# Nanobody mutants against elongation factor Ts

Target, elongation factor Ts from Candidatus Beckwithbacteria: MVKPISLKQIKRLREATGVGIMEAKKALAESGGKETKAKELLKQWGIAKLAGREDKATDEGQVFAYVHHDGRLGSLVKLTCETDFVARSAEFRVLGKELALQAAAMEPKNPAALLKQTYVREPDKTVAELISATAVKVKEKITVAEIIRLAV

Starting nanobody, numbered sequentially along the chain: EVQLVESGGGLVQPGGSLRLSCAASGFTDSRKYLIHWVRRAPGKGEELVARLNPKLGITYYADSVKGRFTISADISKNTAYLQMNSLRVEDTAVYYCARIRPSEATLLIRDPGAHWGQGTLVTVSS

Predicted complex (target, then binder):
Amino acid sequence: MVKPISLKQIKRLREATGVGIMEAKKALAESGGKETKAKELLKQWGIAKLAGREDKATDEGQVFAYVHHDGRLGSLVKLTCETDFVARSAEFRVLGKELALQAAAMEPKNPAALLKQTYVREPDKTVAELISATAVKVKEKITVAEIIRLAV
Amino acid sequence: EVQLVESGGGLVQPGGSLRLSCAASGFTDSRKYLIHWVRRAPGKGEELVARLNPKLGITYYADSVKGRFTISADISKNTAYLQMNSLRVEDTAVYYCARIRPSEATLLIRDPGAHWGQGTLVTVSS
């Protein structure tokens, strides 16, 4: 007998994935209440949803910086999106700060290399997956346009 | 030639502790490498247990070991450690250490550019 989906499960899944209540409930229902399977479903649904935005221009964005506390290492990441509204969002800013840290820590040669790297905080994810998760939340294409890393 | 040698494995009862060591030699600058601990349980695939970026001090632990295992390094001795506390039967595995340049790290457990030790066996049983 499949047990009812609890509010705690929904809350945990929403916190982990950033999706709305109805999407979290649907994913849990289709996964038999199994949170790991529900996360996989949400990832697949988010990728499908974003597929229609491949041709969108990303002319808005911000530059994010990281400088290590010893002053011997720093990075810049130019992160772009479709609208100024998303560019100013908390989600976009959190992503941009993390990508600057990633560039400093993991030494990507260029944006394409950055996307293929394992995320410094969660090596079971790629940076591309991290970006896609935010893009699903804000419903816009997000692009890493440029990176710069300096060290002494 | 780069070499990594693990030690500290053995037989231990559930609830016990072990400290694994991974001595490195042949690196020109060992601070430039991520440190991984990977384990392979009998009949199962490999699992990334812990990662340390020694330059920035950023760590990662698999959910199965969080709160029980601690990764660390002594840069002056070119040695990495895995402190394993509150050991469980399911922690039984061969434990490998690895070093990989940050720019070469991917989702693959066995990246072609990574340097690996030969492994040390940890057995947790009554």

All structures and changes in binding described here are predictions, not measurements.

## R51M

R51M probably leaves the binder holding the target far less tightly. In the starting design, which serves as the first template, this CDR2 arginine hydrogen-bonds to target T118 and the Y119 backbone and rests against P123. Methionine cannot donate those bonds, which may be why the mutant has no reliable pose.

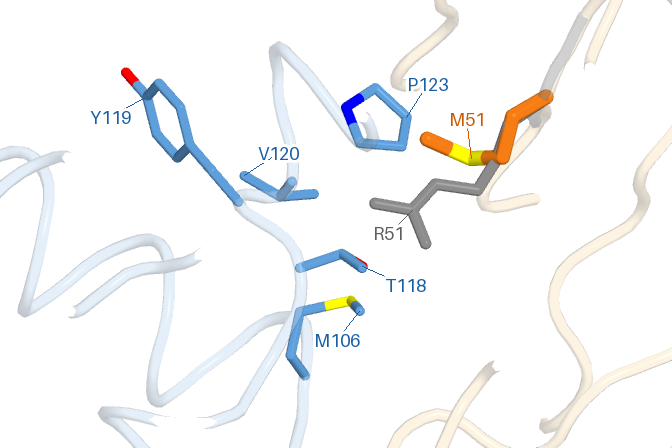
R51M overlaid on the template's pose, with the old side chain gray, the new one orange, and target residues including T118, Y119 and P123 blue. The close-ups each come from a single predicted structure, whose polar contacts are dashed; the discussion ignores those that don't recur across predictions.

## I58V

With I58V, predicted binding deteriorates relative to the template. Binder I58, in CDR2, lies against target L101 and V120. Valine is one carbon smaller and may fill this hydrophobic patch less well, although the mutant's placement is too uncertain to tell.

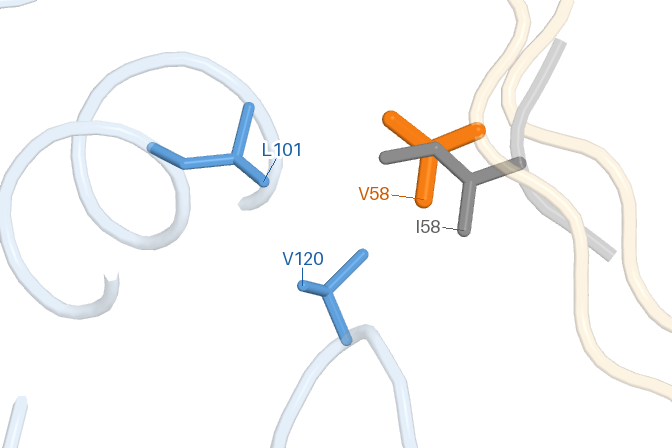
I58V beside target L101 and V120.

## L56F

Grafting L56F onto the template greatly improves its modelled grip on the target. In CDR2, the leucine touches target H68, L73 and A105. Phenylalanine keeps these and adds Y66, L101 and A104, suggesting that the ring better fills a largely hydrophobic site between strands and helix.

Nearby, binder K55 gains contact with target L73 and no longer sits near the like-charged R149, while binder I58 reaches target R121. Binder N53 loses its hydrogen bond to the target A105 backbone. This mutant becomes the template.

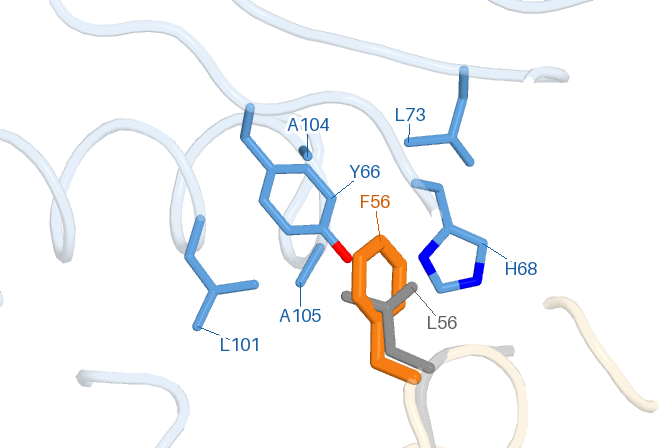
L56F among target Y66, H68, L73, L101, A104 and A105.

## R51F

The R51F mutant is expected to be far less able to bind, and no dependable pose emerges. A phenyl ring could in principle cover target P123, but it has nothing to replace arginine's hydrogen bonds to that loop.

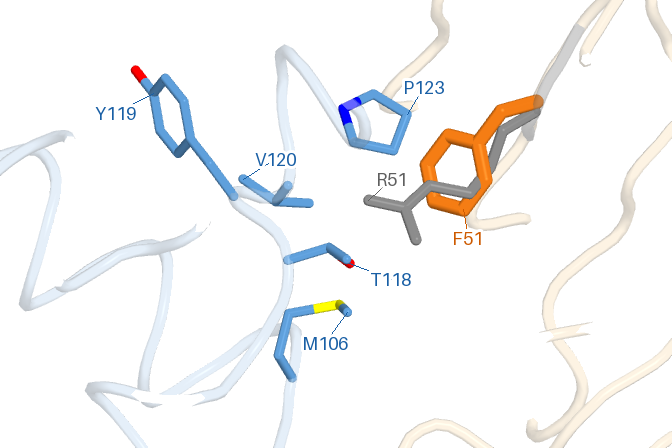
R51F overlaid on the template's pose, near target T118, Y119 and P123.

## K55T

K55T probably leaves binding about as tight as before. This CDR2 position loses its contact with target L73 but keeps its backbone hydrogen bond to target H68, so the side chain seems to contribute little. The template keeps lysine.

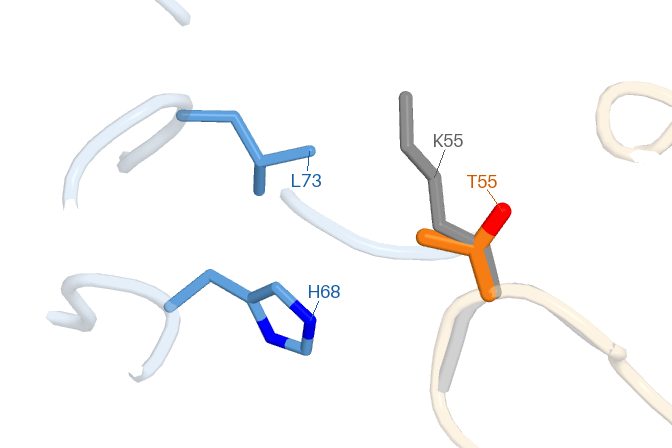
K55T beside target H68 and L73.

## I58W

Predicted binding deteriorates sharply with I58W. Tryptophan still touches target L101 and V120 and trades R121 for A105. In CDR3, binder P102 gains contact with target E107, and binder A105 forms a backbone hydrogen bond with target T118. However, binder K55 loses its bond to target H68, and binder F56 comes away from target L101. The bulky ring may be disturbing its CDR2 neighbours.

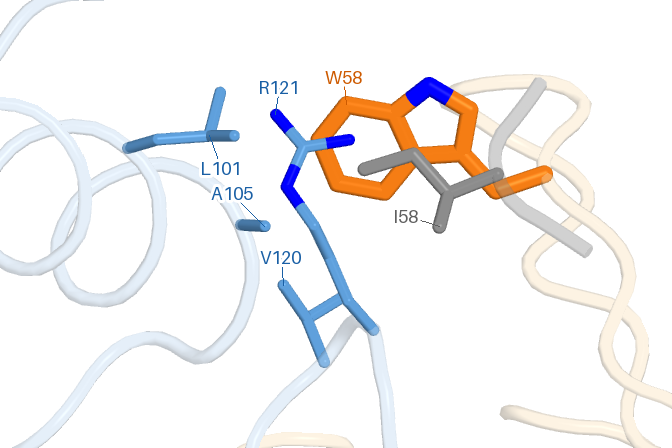
I58W with target L101, A105, V120 and R121.

## L107T

Introducing L107T improves the template's computed grip. The CDR3 leucine lies against target T118, D124, K125 and T126, and threonine keeps all but T126. A small polar side chain may suit this polar, charged loop better, though no new contact explains the gain. T107 joins F56 in the template.

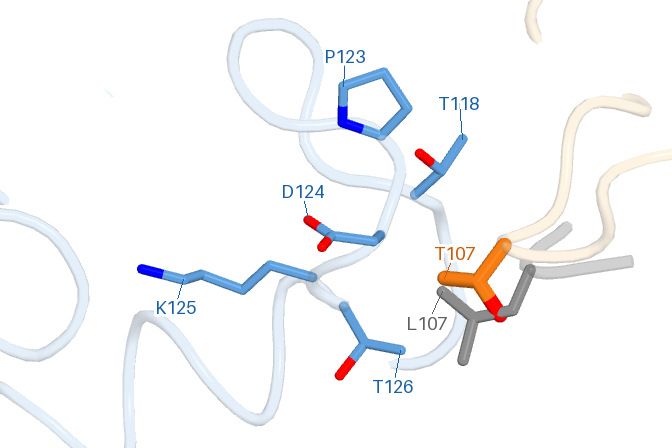
L107T beside target T118 and P123 through T126.

## N53H

N53H is predicted to leave the binder better able to bind. In the current template, this CDR2 asparagine only grazes target A105, M106 and V120. Histidine settles against A105 and hydrogen-bonds to its backbone, restoring a link lost with L56F, perhaps through its longer reach. The template now carries H53 as well.

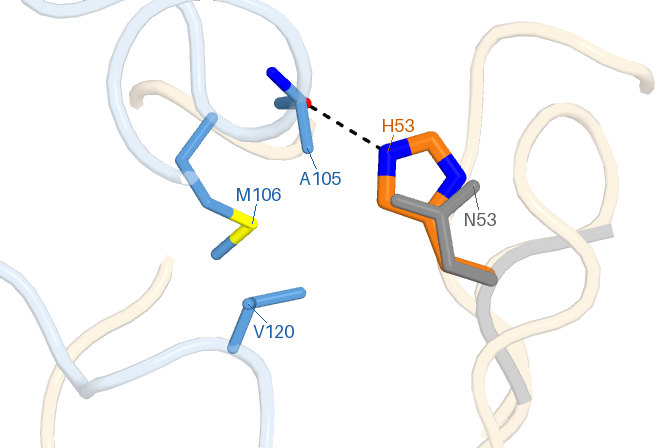
N53H near target A105, M106 and V120.

## H53G

H53G probably makes binding much weaker. Histidine's hydrogen bond and packing at target A105 both disappear, and glycine makes no lasting contact in their place. It may also make CDR2 more flexible.

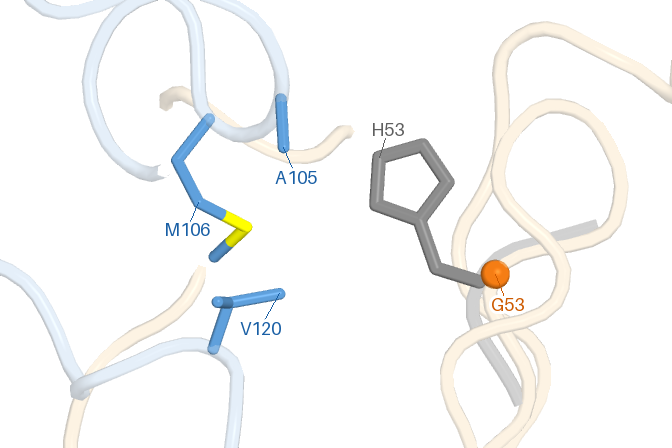
H53G near target A105, M106 and V120.

## K55Q

With K55Q, predicted binding stays essentially unchanged. Like threonine, glutamine gives up target L73 while the backbone bond to target H68 persists. Lysine's charge again appears dispensable, but the mutation offers no clear gain and is not carried forward.

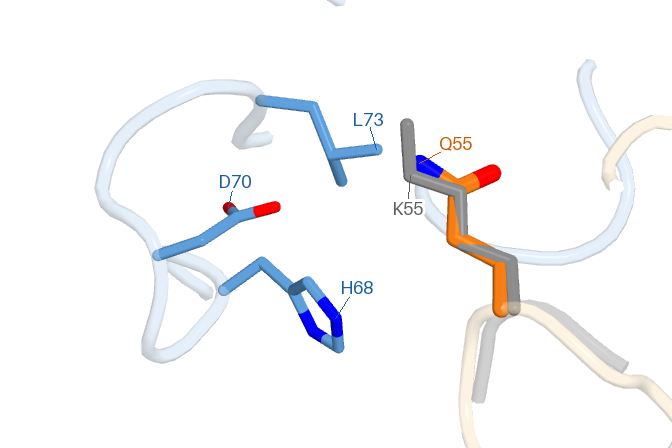
K55Q with target H68, D70 and L73.

## S103V

Grafting S103V onto the template leaves its modelled grip about the same. Valine at this CDR3 position still touches target E107, but the backbone-to-backbone hydrogen bond with target M106 is lost. The contacts do not show why that loss is tolerated. Serine stays.

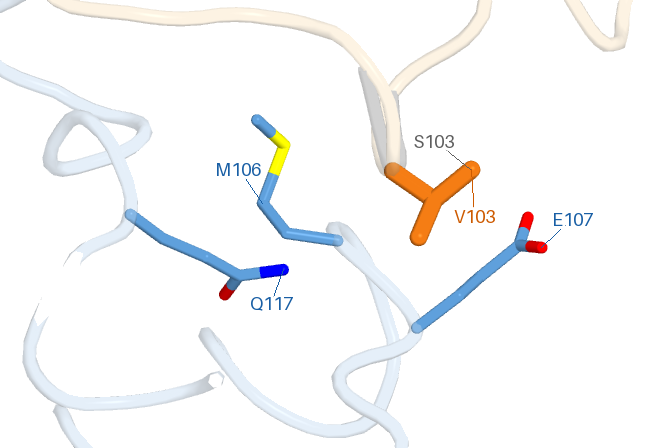
S103V near target M106, E107 and Q117, with the old binder overlaid on the new pose.

## R51K

The R51K mutant is expected to be less able to bind. Lysine preserves the positive charge and the contact with target P123, but loses the template's hydrogen bonds to target T118 and the backbones of Y119 and V120. Binder S103 and T107 also lose touch with target E107 and K125, respectively. Charge alone seems a poor substitute for arginine's broad array of hydrogen-bond donors.

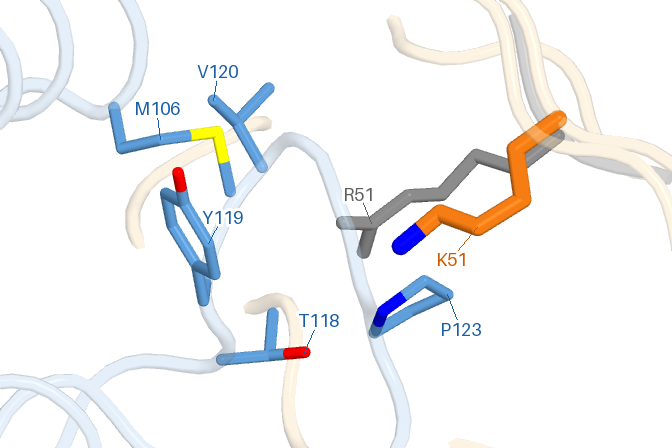
R51K beside target T118, Y119, V120 and P123.

## H53Y

H53Y probably leaves the binder holding on about as tightly. Tyrosine keeps the hydrogen bond and packing at target A105 and extends to M106 and V120. Meanwhile, binder F56 loses target A104, and binder S103 loses both its bond to target M106 and its contact with E107. These changes may cancel out, and the template retains histidine.

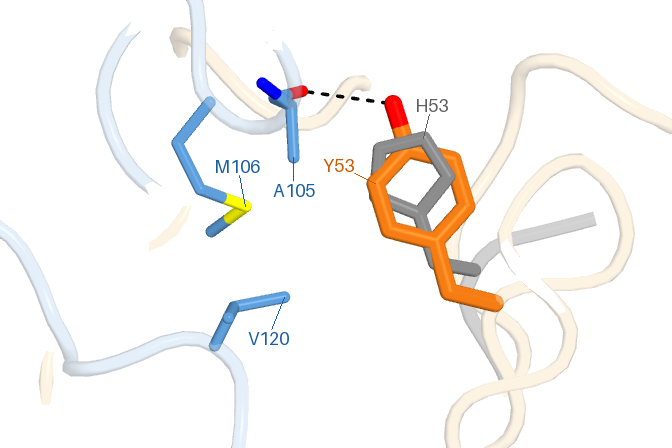
H53Y with target A105, M106 and V120.

## A105T

With A105T in the binder's CDR3, computed binding deteriorates. Alanine only brushes target M106, Q117 and T118, whereas threonine presses against M106 and T118 and hydrogen-bonds to the latter. Binder T107, however, loses its contacts with target T118 and K125. The new interactions apparently come at the expense of more useful ones.

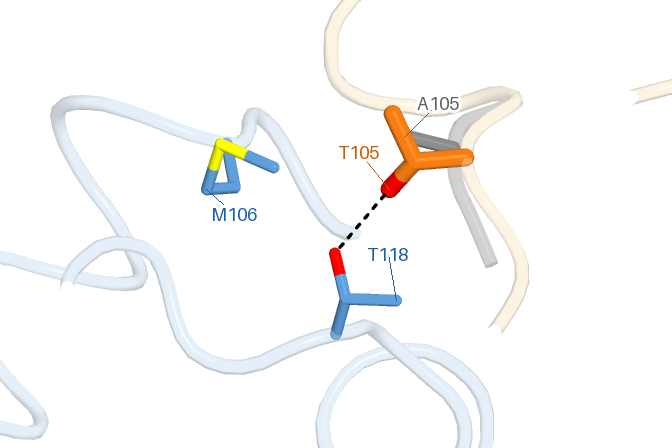
Binder mutation A105T beside target M106 and T118.

## R51I

Placing R51I in the template greatly loosens its predicted grip, and the mutant cannot be positioned with confidence. Short, branched and nonpolar, isoleucine cannot reproduce arginine's hydrogen bonds to target T118, Y119 and V120, which is the likely cause.

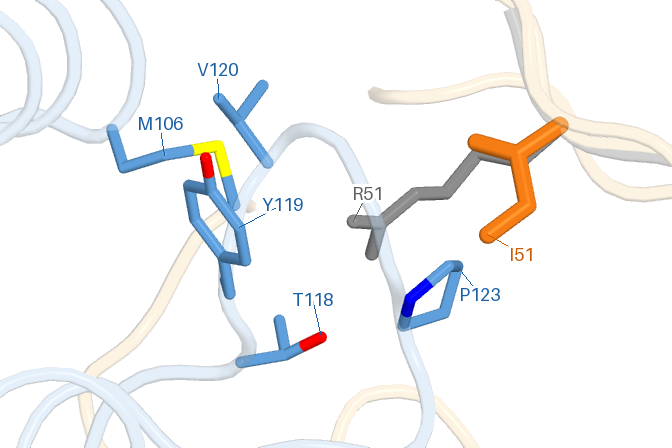
R51I overlaid on the template's pose, near target T118, Y119, V120 and P123.

## I58Y

I58Y is predicted to leave the binder less able to bind. Tyrosine touches target L101, V120 and R121 just as isoleucine does, but binder K55 loses its backbone bond to target H68. The same loss accompanies tryptophan, suggesting that an aromatic ring here shifts the way CDR2 sits.

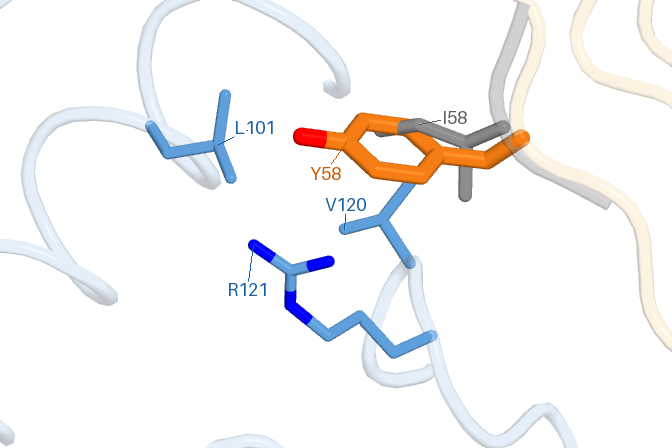
I58Y with target L101, V120 and R121.

## The final design

The best design in the series combines N53H, L56F and L107T. It has a confidently modelled interface and is predicted to bind far better than the start.

Final sequence: EVQLVESGGGLVQPGGSLRLSCAASGFTDSRKYLIHWVRRAPGKGEELVARLHPKFGITYYADSVKGRFTISADISKNTAYLQMNSLRVEDTAVYYCARIRPSEATTLIRDPGAHWGQGTLVTVSS

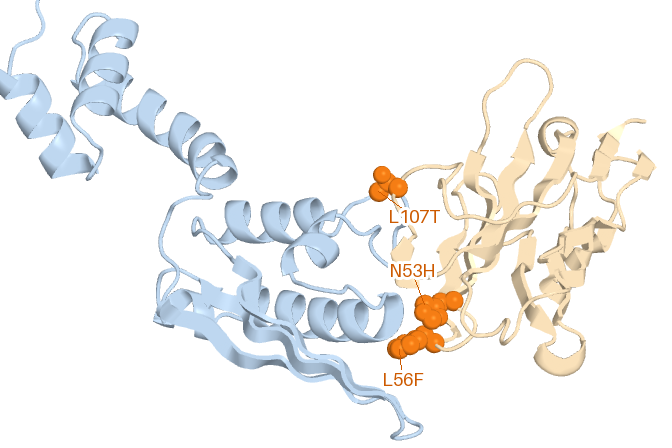
The final complex, with the target pale blue, the binder pale orange, and side chains that differ from the start as orange spheres.

## What this target wants from a binder

The predictions favor an interface carried mainly by CDR2. Binder position 51 needs arginine to hydrogen-bond with the target's T118–V120 loop. Position 56 does best with phenylalanine, which reaches from target Y66 and L73 to the helix bearing L101, A104 and A105. Position 58 prefers the medium-sized aliphatic isoleucine against target L101 and V120. At position 53, histidine or tyrosine supplies both packing and a hydrogen bond to the target A105 backbone.

In CDR3, the predictions favor threonine over leucine at binder position 107, facing target T118, D124 and K125, and also T126 in the final model. Binder positions 55 and 103 tolerate the mutations tried.

The changes to avoid in the binder are replacing R51, especially with a hydrophobic residue, removing the side chain at 53, and putting valine or a large aromatic at 58. Binder A105 is better left as alanine than changed to threonine: added contacts need not improve predicted binding when neighbouring residues lose theirs.